Editing a nanobody against a virion protein from Gammaproteobacteria

The target is a virion protein from Gammaproteobacteria, possibly one domain of it: MTLNSSQPRGLRNNNPGNLRGSDAFKWQGEMGRDNKDFVVFDTPENGLRALARILQTYRNRYGLNTIEGVLSRYAPPSENNTESYIKHAVRAMGLSRHTPLTGQDYPRLMAVIVAHENGQQPFSLAQLTEGYKRGFV
The binder is a nanobody, numbered sequentially along the chain shown, and it starts as: QVKLQESGGGLVQPGESLTLSCAVSVRLSSFDAYGWYRQAPGKQREMVASISSSDFTNYLDSVKGRFTVSRDNTKNTVKLQMNSLKPEDTAIYYCNADSIKLKRLYDYWGQGTQVTVSS

Folding the sequences together gives this model.
Amino acid sequence: MTLNSSQPRGLRNNNPGNLRGSDAFKWQGEMGRDNKDFVVFDTPENGLRALARILQTYRNRYGLNTIEGVLSRYAPPSENNTESYIKHAVRAMGLSRHTPLTGQDYPRLMAVIVAHENGQQPFSLAQLTEGYKRGFV
Amino acid sequence: QVKLQESGGGLVQPGESLTLSCAVSVRLSSFDAYGWYRQAPGKQREMVASISSSDFTNYLDSVKGRFTVSRDNTKNTVKLQMNSLKPEDTAIYYCNADSIKLKRLYDYWGQGTQVTVSS
């Protein structure tokens, strides 16, 4: 994939989840932050891994394992149209917003997040699955 | 600055118990989860136990039923009760505090405390 100025910020930054910088943590492959405090990753693979790590933390440490639970936390109503985001995922994944997610659902949820955050989803299922595997370790 | 301080490590014999304690310099509500990780020589660090602000808990399979994580919001402490200790539990144990807020990850670690289970 060739990055250029016409791409969405998240894709230009190899940060398809639009993660923000933190003084308390540095991601694997984090090169810095852009002028709006979004992380810049060295590769899209590390950006996808970071997105997956967020979802793993939600499941394993916070007990958030449904479309609604994940997206209400990832994109809270104070900063987002959370209902629109949830409806997007329900439609795209063919799951109830209350259904516990399985391992096979996470690459598909990542695809929805990428599409919603960037307005496009350029990654293959193989790339998303690899990001999932690396982030869920 | 957030500070995590572990205590309670030591040398014990197989089958004995230890309680690890983690003093947190801020109210426990400041983070979404607290956890205990361990690292044995030559191995990668692994999560042993985690407890969230809503009391969701998760445990490494090999310690389920033997270890219990708990928190005391009044004392700003997180504890790991370790029963039926085995030589394979020998490691440095680290306290961790974690939050993800508005797509920002906050991650703090203590210095670690050694637990050694002799044979």
């Amino acid at each position: 994939m060739t990055l250029n100025s016409s791409q969405p910020r998240g894709l230009r930054n190899n940060n398809p989840g639009n993660l923000r910088g933190s003084d308390a943590f540095k991601w694997q492959g984090e090169m810095g932050r852009d002028n709006k405090d979004f992380v810049v990753f060295d590769t899209p693979e590390n950006g996808l891994r970071a997105l997956a790590r967020i979802l793993q933390t939600y499941r394993n440490r916070y007990g958030l394992n449904t479309i609604e639970g994940v997206l209400s936390r990832y994109a809270p109503p104070s900063e987002n149209n959370t209902e629109s985001y949830i409806k997007h995922a329900v439609r795209a994944m063919g799951l109830s917003r209350h259904t516990p997610l399985t391992g096979q659902d996470y690459p598909r949820l990542m695809a929805v997040i990428v599409a919603h955050e960037n307005g496009q989803q350029p990654f293959s299922l193989a790339q998303l699955t690899e990001g999932y595997k690396r982030g869920f370790v | 600055q957030v500070k995590l301080q572990e205590s309670g490590g030591g040398l014990v014999q197989p089958g004995e118990s230890l309680t690890l304690s983690c003093a947190v310099s801020v109210r426990l509500s400041s983070f979404d989860a607290y956890g205990w990780y361990r690292q044995a020589p030559g191995k990668q660090r692994e999560m042993v136990a985690s407890i969230s602000s809503s009391d969701f808990t998760n445990y490494l399979d090999s310690v389920k039923g033997r270890f219990t994580v708990s928190r005391d919001n009044t004392k700003n402490t997180v504890k790991l009760q370790m029963n039926s200790l085995k030589p394979e539990d020998t490691a440095i144990y680290y306290c961790n505090a974690d939050s993800i807020k508005l797509k920002r990850l906050y991650d703090y670690w203590g210095q670690g405390t050694q637990v050694t289970v002799s044979s």
Structures and outcomes here are all computed, not measured, so experiments could disagree with them.

The first variant changes two neighbouring CDR3 residues of the starting design, R104Y + L105E. It is predicted to impair binding severely. In the starting design, R104 forms a salt bridge with target D37 and a side-chain hydrogen bond to the backbone of G21, while L105 packs against F25 and W27. The variant has no reliable modelled pose, so its new contacts cannot be read. A likely reason is that tyrosine gives up a positive charge near D37 and glutamate puts a negative one among aromatics.

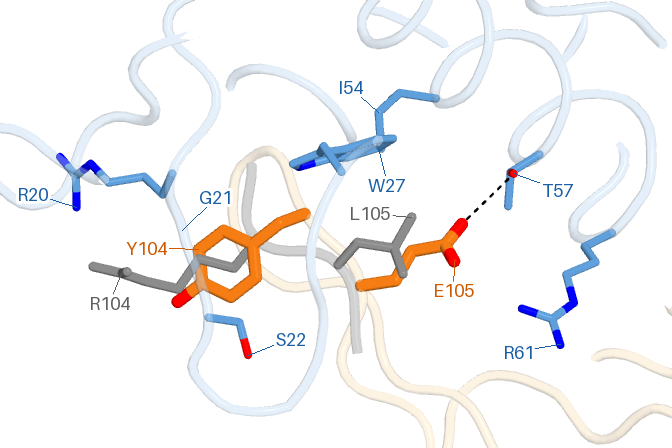
Close-up of R104Y + L105E near target residues R20, G21, S22, W27, I54, T57 and R61, with old side chains gray, new ones orange and the target blue. The close-ups each come from a single predicted structure, whose polar contacts are dashed; some don't hold up in repeat predictions, and the text doesn't count them.

The next variant carries S50W + F56Q, both in CDR2. The predicted effect is strongly negative. S50 had a hydrogen bond to target R61; W50 instead packs against N60 and R61. F56 had covered R61, Y62 and G63, but Q56 holds no lasting contact. The binder's N58, N96 and Y106 also lose their contacts with N60, R61 and A24. Swapping a broad aromatic for a polar side chain probably costs packing at position 56, though the two edits cannot be separated.

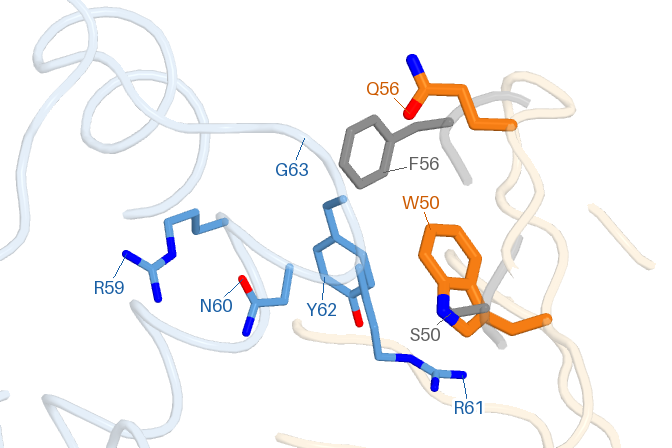
Close-up of S50W + F56Q near target residues R59, N60, R61, Y62 and G63.

A33V in CDR1 comes together with R104K in CDR3. This pair is predicted to be strongly deleterious. A33 packs against target R61 and Y62, and R104 has the D37 and G21 contacts described above. The variant's pose is too uncertain to compare. Lysine keeps the positive charge, so charge alone does not explain the result; arginine's larger group, able to form several hydrogen bonds, may matter, as may the added bulk at position 33.

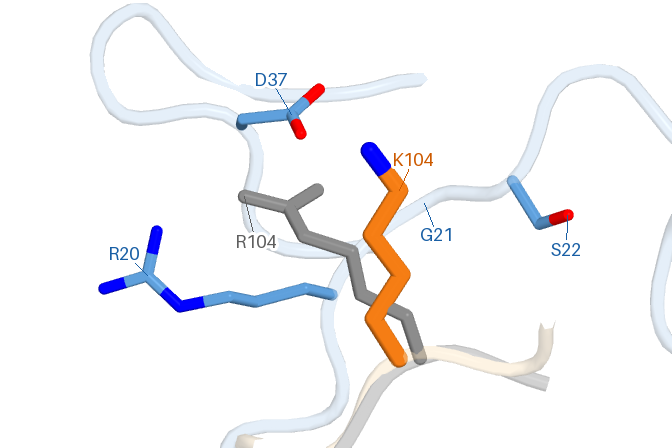
Close-up of R104K near target residues R20, G21, S22 and D37.

Another variant of the starting design combines D32S in CDR1 with Y108S near the end of CDR3. It is predicted to impair binding, plainly but less drastically than the variants above. D32 packs against target Y62 and forms a salt bridge with R73; S32 keeps only the packing. Y108 loses its contact with A24, as does neighbouring Y106. The likely cost is a lost charge pair plus lost aromatic surface, in unknown proportions.

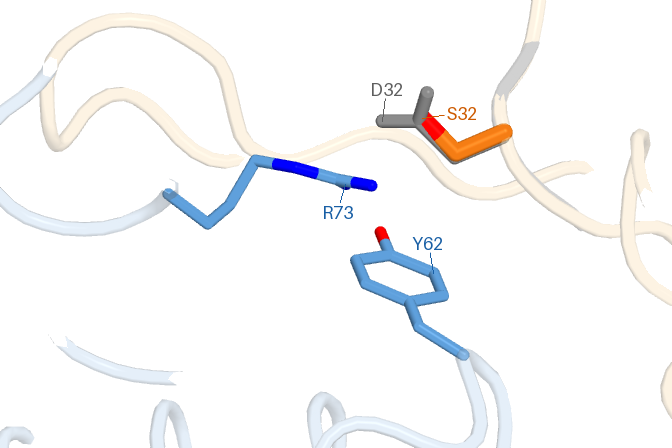
Close-up of D32S near target residues Y62 and R73.

D32H in CDR1 is then paired with D98Q in CDR3. The predicted effect is strongly negative. D32 pairs with target R73, while D98 forms a salt bridge with R61 and a hydrogen bond to Y62. No trustworthy pose emerges for the variant. Both edits remove a negative charge that faces an arginine, which probably weakens the fit, but neither can be blamed alone.

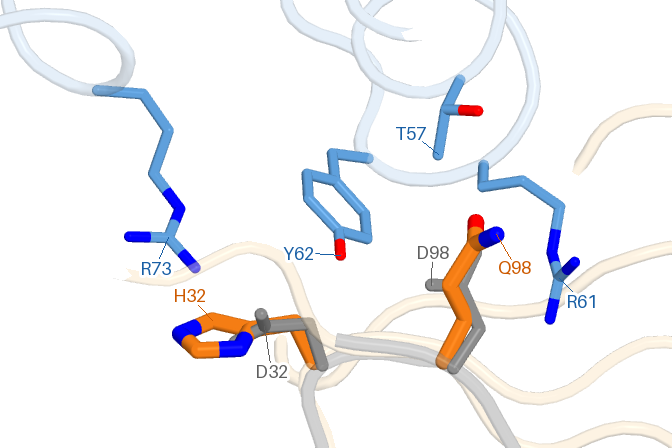
Close-up of D32H + D98Q near target residues T57, R61, Y62 and R73.

A33D in CDR1 joins R104Y in CDR3. The pair is predicted to impair binding severely. A33 is a small residue resting on target R61 and Y62, and R104 again stands to lose its bridge to D37. The model does not settle on a pose, so the new contacts stay unknown. R104Y has now appeared in two strongly negative variants, each time with a different partner, which fits a need for arginine there without proving it.

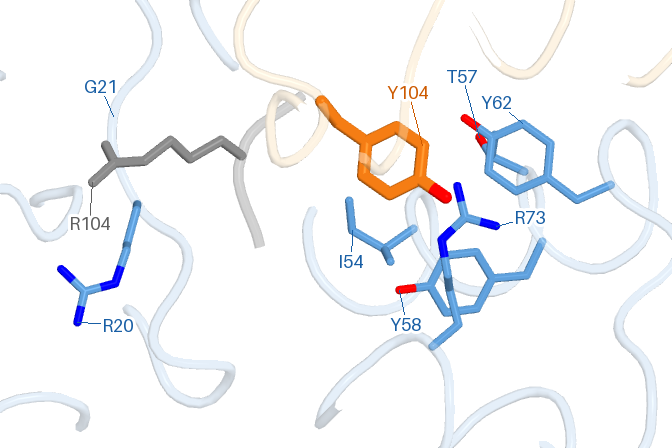
Close-up of R104Y, laid onto the earlier design's pose, near target residues R20, G21, I54, T57, Y58, Y62 and R73.

The following variant carries Y34V in CDR1 and L105M in CDR3. It is predicted to improve binding, by a plain margin, and becomes the best design so far, so both edits are carried forward. The backbone of Y34 had a hydrogen bond to target R61; V34 has only slight contact with it. M105 keeps everything L105 had: its backbone bond to S22 and its packing on F25 and W27. D98 now also packs against Y62. These small shifts do not clearly explain the gain.

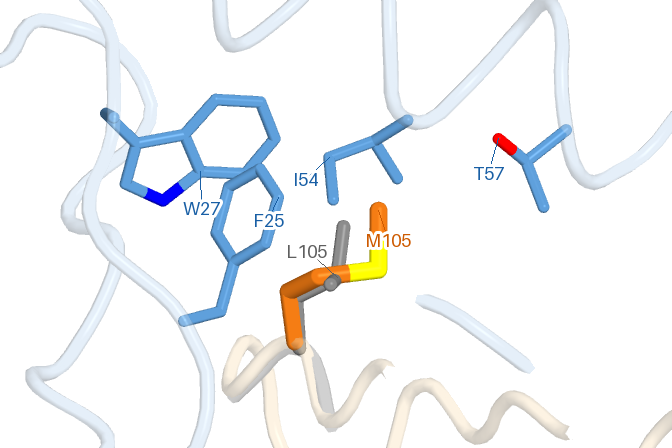
Close-up of L105M near target residues F25, W27, I54 and T57.

On that new design, S52R in CDR2 is combined with D98G in CDR3. The predicted effect is strongly negative. S52 had only marginal contact with the target, whereas R52 packs against R61 and Y62 and reaches the backbone of R61. G98 loses the salt bridge to R61, keeping just a backbone hydrogen bond to Y62. S99, I100 and D107 gain polar contacts, but A33, S50 and F56 lose theirs with R61. Bringing an arginine up to R61 while removing an aspartate probably leaves too much positive charge together.

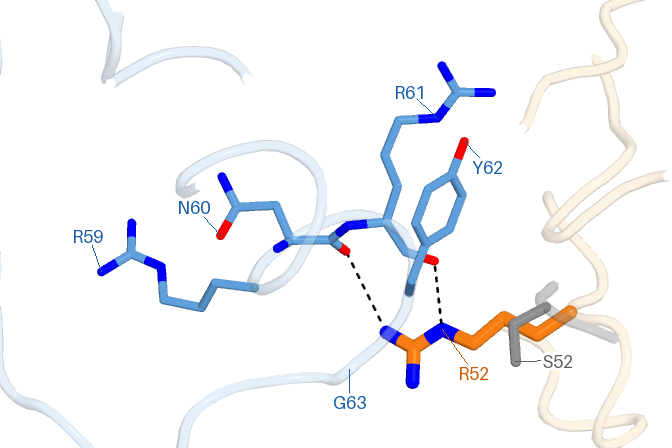
Close-up of S52R near target residues R59, N60, R61, Y62 and G63.

A33G in CDR1 and S99W in CDR3 are tried together. They are predicted to be strongly deleterious. G33 swaps the alanine's packing on target R61 and Y62 for a backbone hydrogen bond to R61. W99, despite its size, touches Y62 no more than S99 did. S50 loses its hydrogen bond to R61, and L102 its packing on P76. The added tryptophan apparently brings bulk without useful contact.

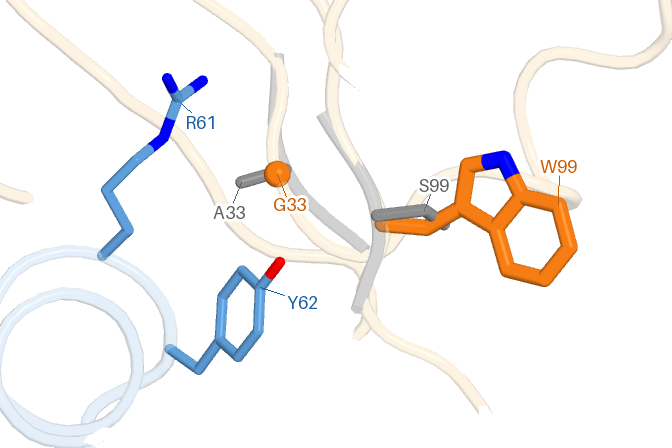
Close-up of A33G + S99W near target residues R61 and Y62.

K103Y + R104S alters two adjacent CDR3 residues. Binding is predicted to be severely impaired. K103 packs against target L19 and Y74, forms a salt bridge with E117 and shares a backbone hydrogen bond with R20; R104 pairs with D37. The variant's placement is unreliable. Two positive side chains that face acidic residues disappear at once, which is a probable reason for the loss.

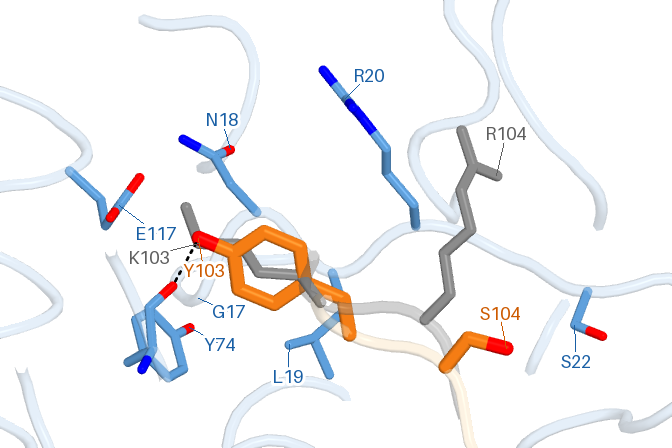
Close-up of K103Y + R104S near target residues G17, N18, L19, R20, S22, Y74 and E117.

G35L, at the end of CDR1, is paired with F56L in CDR2. The predicted effect is strongly negative. L35 gains packing on target R61, which G35 hardly met, yet A33, S50 and N96 all lose contacts with that same arginine. L56 retains only slight contact with Y62 and G63. Leucine is greasy like phenylalanine but lacks its flat ring, so aromatic surface probably counts at position 56.

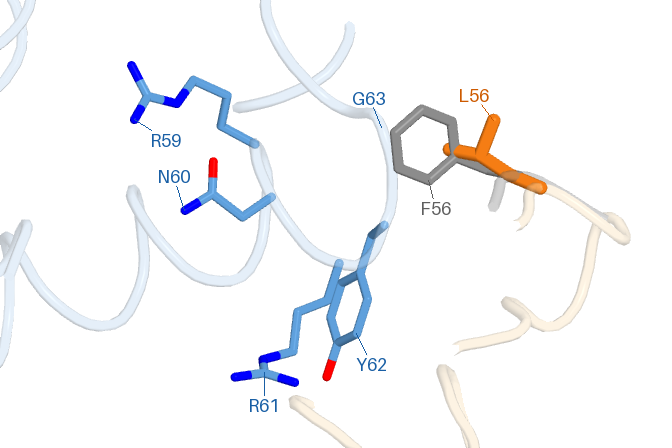
Close-up of F56L near target residues R59, N60, R61, Y62 and G63.

D32K in CDR1 comes with K103Y in CDR3. The pair is predicted to impair binding severely. D32 had bridged to target R73 and K103 to E117. No dependable pose is available for the variant. Lysine at position 32 would set like charge against R73, and tyrosine at 103 cannot replace the charge pair with E117, so both edits are plausible contributors.

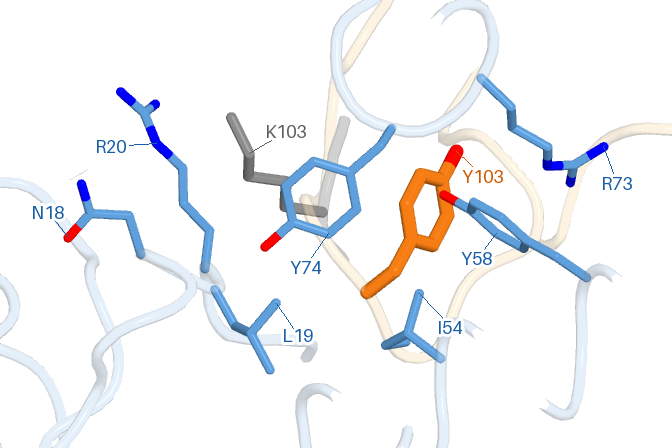
Close-up of K103Y near target residues N18, L19, R20, I54, Y58, R73 and Y74.

Two CDR3 aspartates change in D98L + D107E. This variant is predicted to be beneficial, by a plain margin, and both edits enter the best design so far. L98 gives up the salt bridge to target R61 and the hydrogen bond to Y62, and packs against T57 and Y62 instead. E107 keeps its packing on F25 and adds a backbone hydrogen bond with A24. D32 gains a hydrogen bond to Y62, and S50 packs against R61. Greasy packing at position 98 may repay the lost charge pair, but the edits are not separated.

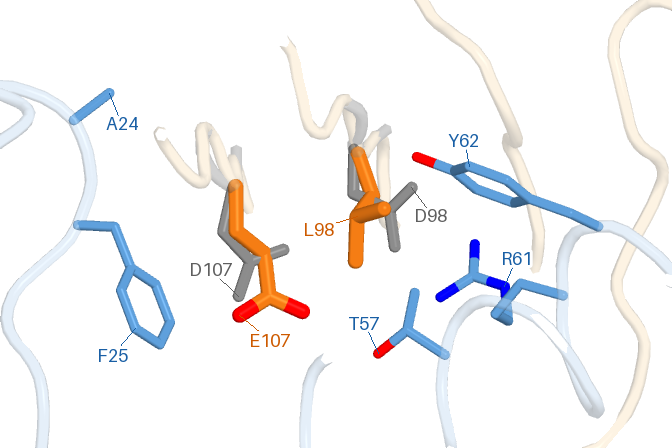
Close-up of D98L + D107E near target residues A24, F25, T57, R61 and Y62.

S52R in CDR2 returns, now beside R104F in CDR3. The predicted effect is strongly negative. S52 makes only faint contact with target R61 and Y62, whereas R104 holds D37 and G21. The variant's pose cannot be trusted. Phenylalanine has neither the charge nor the hydrogen-bonding groups of arginine, a likely handicap beside D37.

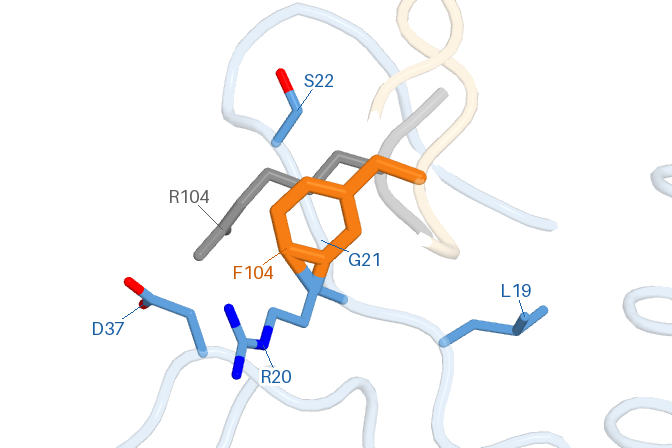
Close-up of R104F near target residues L19, R20, G21, S22 and D37.

L98K + Y106L alters two more CDR3 positions. It is predicted to impair binding severely. L98 packs against target T57 and Y62, and Y106 against A24. With no reliable pose, the replacements cannot be traced. Lysine would bring positive charge close to R61, a probable penalty, while the share due to Y106L is unknown.

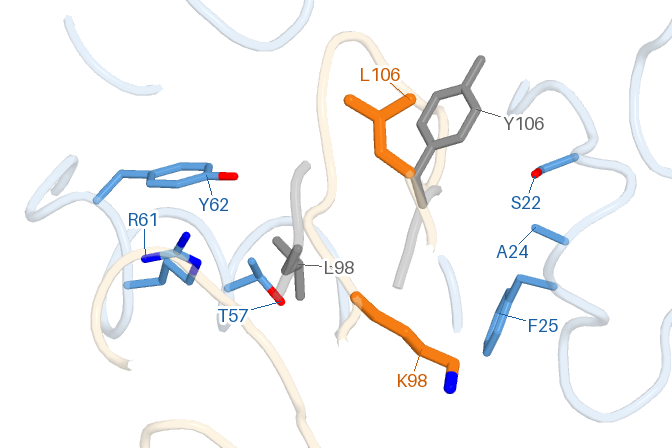
Close-up of L98K + Y106L near target residues S22, A24, F25, T57, R61 and Y62.

F56G in CDR2 is combined with S99G in CDR3. The variant is predicted to be deleterious, to a plain rather than severe degree. G56 loses all the packing that F56 had on target R61, Y62 and G63, while G99 grazes Y62 just as S99 did. A33 also lets go of Y62, though L98 picks up R61. Glycine has no side chain to cover this surface, the likeliest reason for the drop.

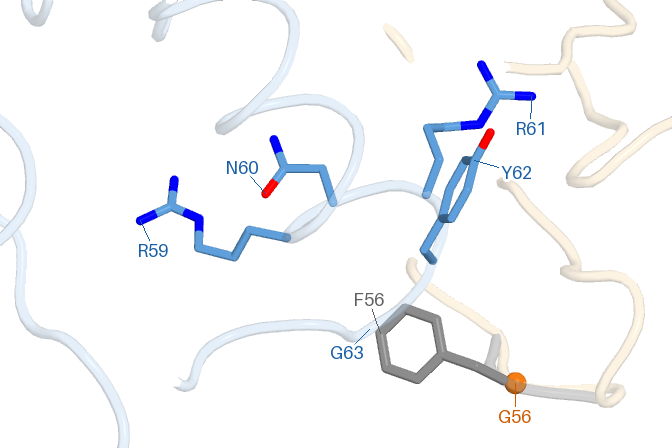
Close-up of F56G near target residues R59, N60, R61, Y62 and G63.

M105F + E107L changes two CDR3 residues that both meet target F25. The predicted effect is close to neutral, so the best design so far stays as it is. F105 keeps the contacts of M105 and extends to I54 and T57. L107 still packs against F25 but loses the backbone hydrogen bond with A24. L98 gains R61 as A33 loses Y62. Gains and losses may roughly cancel.

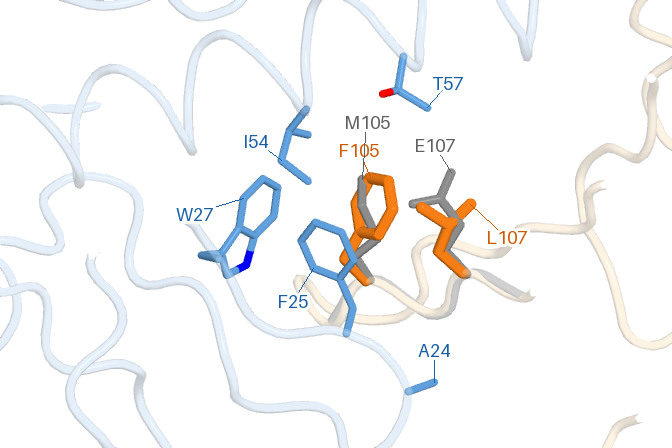
Close-up of M105F + E107L near target residues A24, F25, W27, I54 and T57.

The best design overall is the one carrying Y34V, L105M, D98L and D107E, with a large predicted improvement over the start: QVKLQESGGGLVQPGESLTLSCAVSVRLSSFDAVGWYRQAPGKQREMVASISSSDFTNYLDSVKGRFTVSRDNTKNTVKLQMNSLKPEDTAIYYCNALSIKLKRMYEYWGQGTQVTVSS

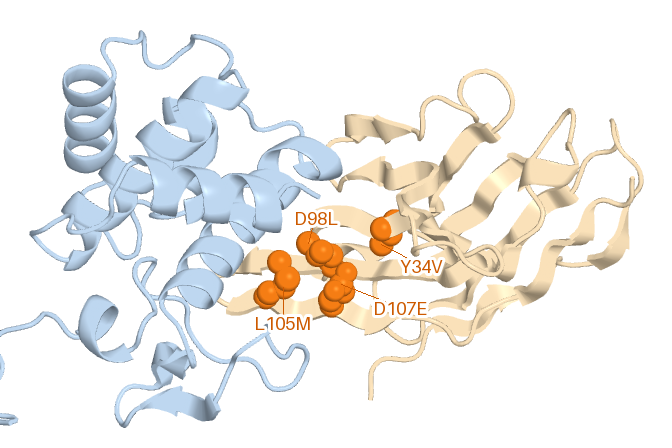
The whole final complex, with the target in pale blue, the binder in pale orange and the side chains that differ from the start as orange spheres.

The predictions favor a binder that grips this target at two places. Around target R61, Y62 and R73, they favor an aromatic F56, since glutamine, leucine and glycine all do worse there, and a negative D32 facing R73. A small alanine suits position 33, where valine, aspartate and glycine each appear in losing pairs. Position 98 seems to prefer a greasy leucine; glutamine, glycine and lysine there all accompany severe losses. Along the rest of CDR3, R104 looks hardest to replace: tyrosine, lysine, serine and phenylalanine all fail, though always with a partner edit. K103, facing E117, also seems best left positive. Position 105 wants a hydrophobic side chain, with methionine and phenylalanine both workable and glutamate suspect, while 107 appears more tolerant. The edits to avoid are extra positive charge near R61 or R73 and added bulk at positions 35, 50 or 99, where nothing tried has helped. Since every variant joins two edits, these remain leanings, and contacts such as those of I100, N58 and N96 have never been tested directly.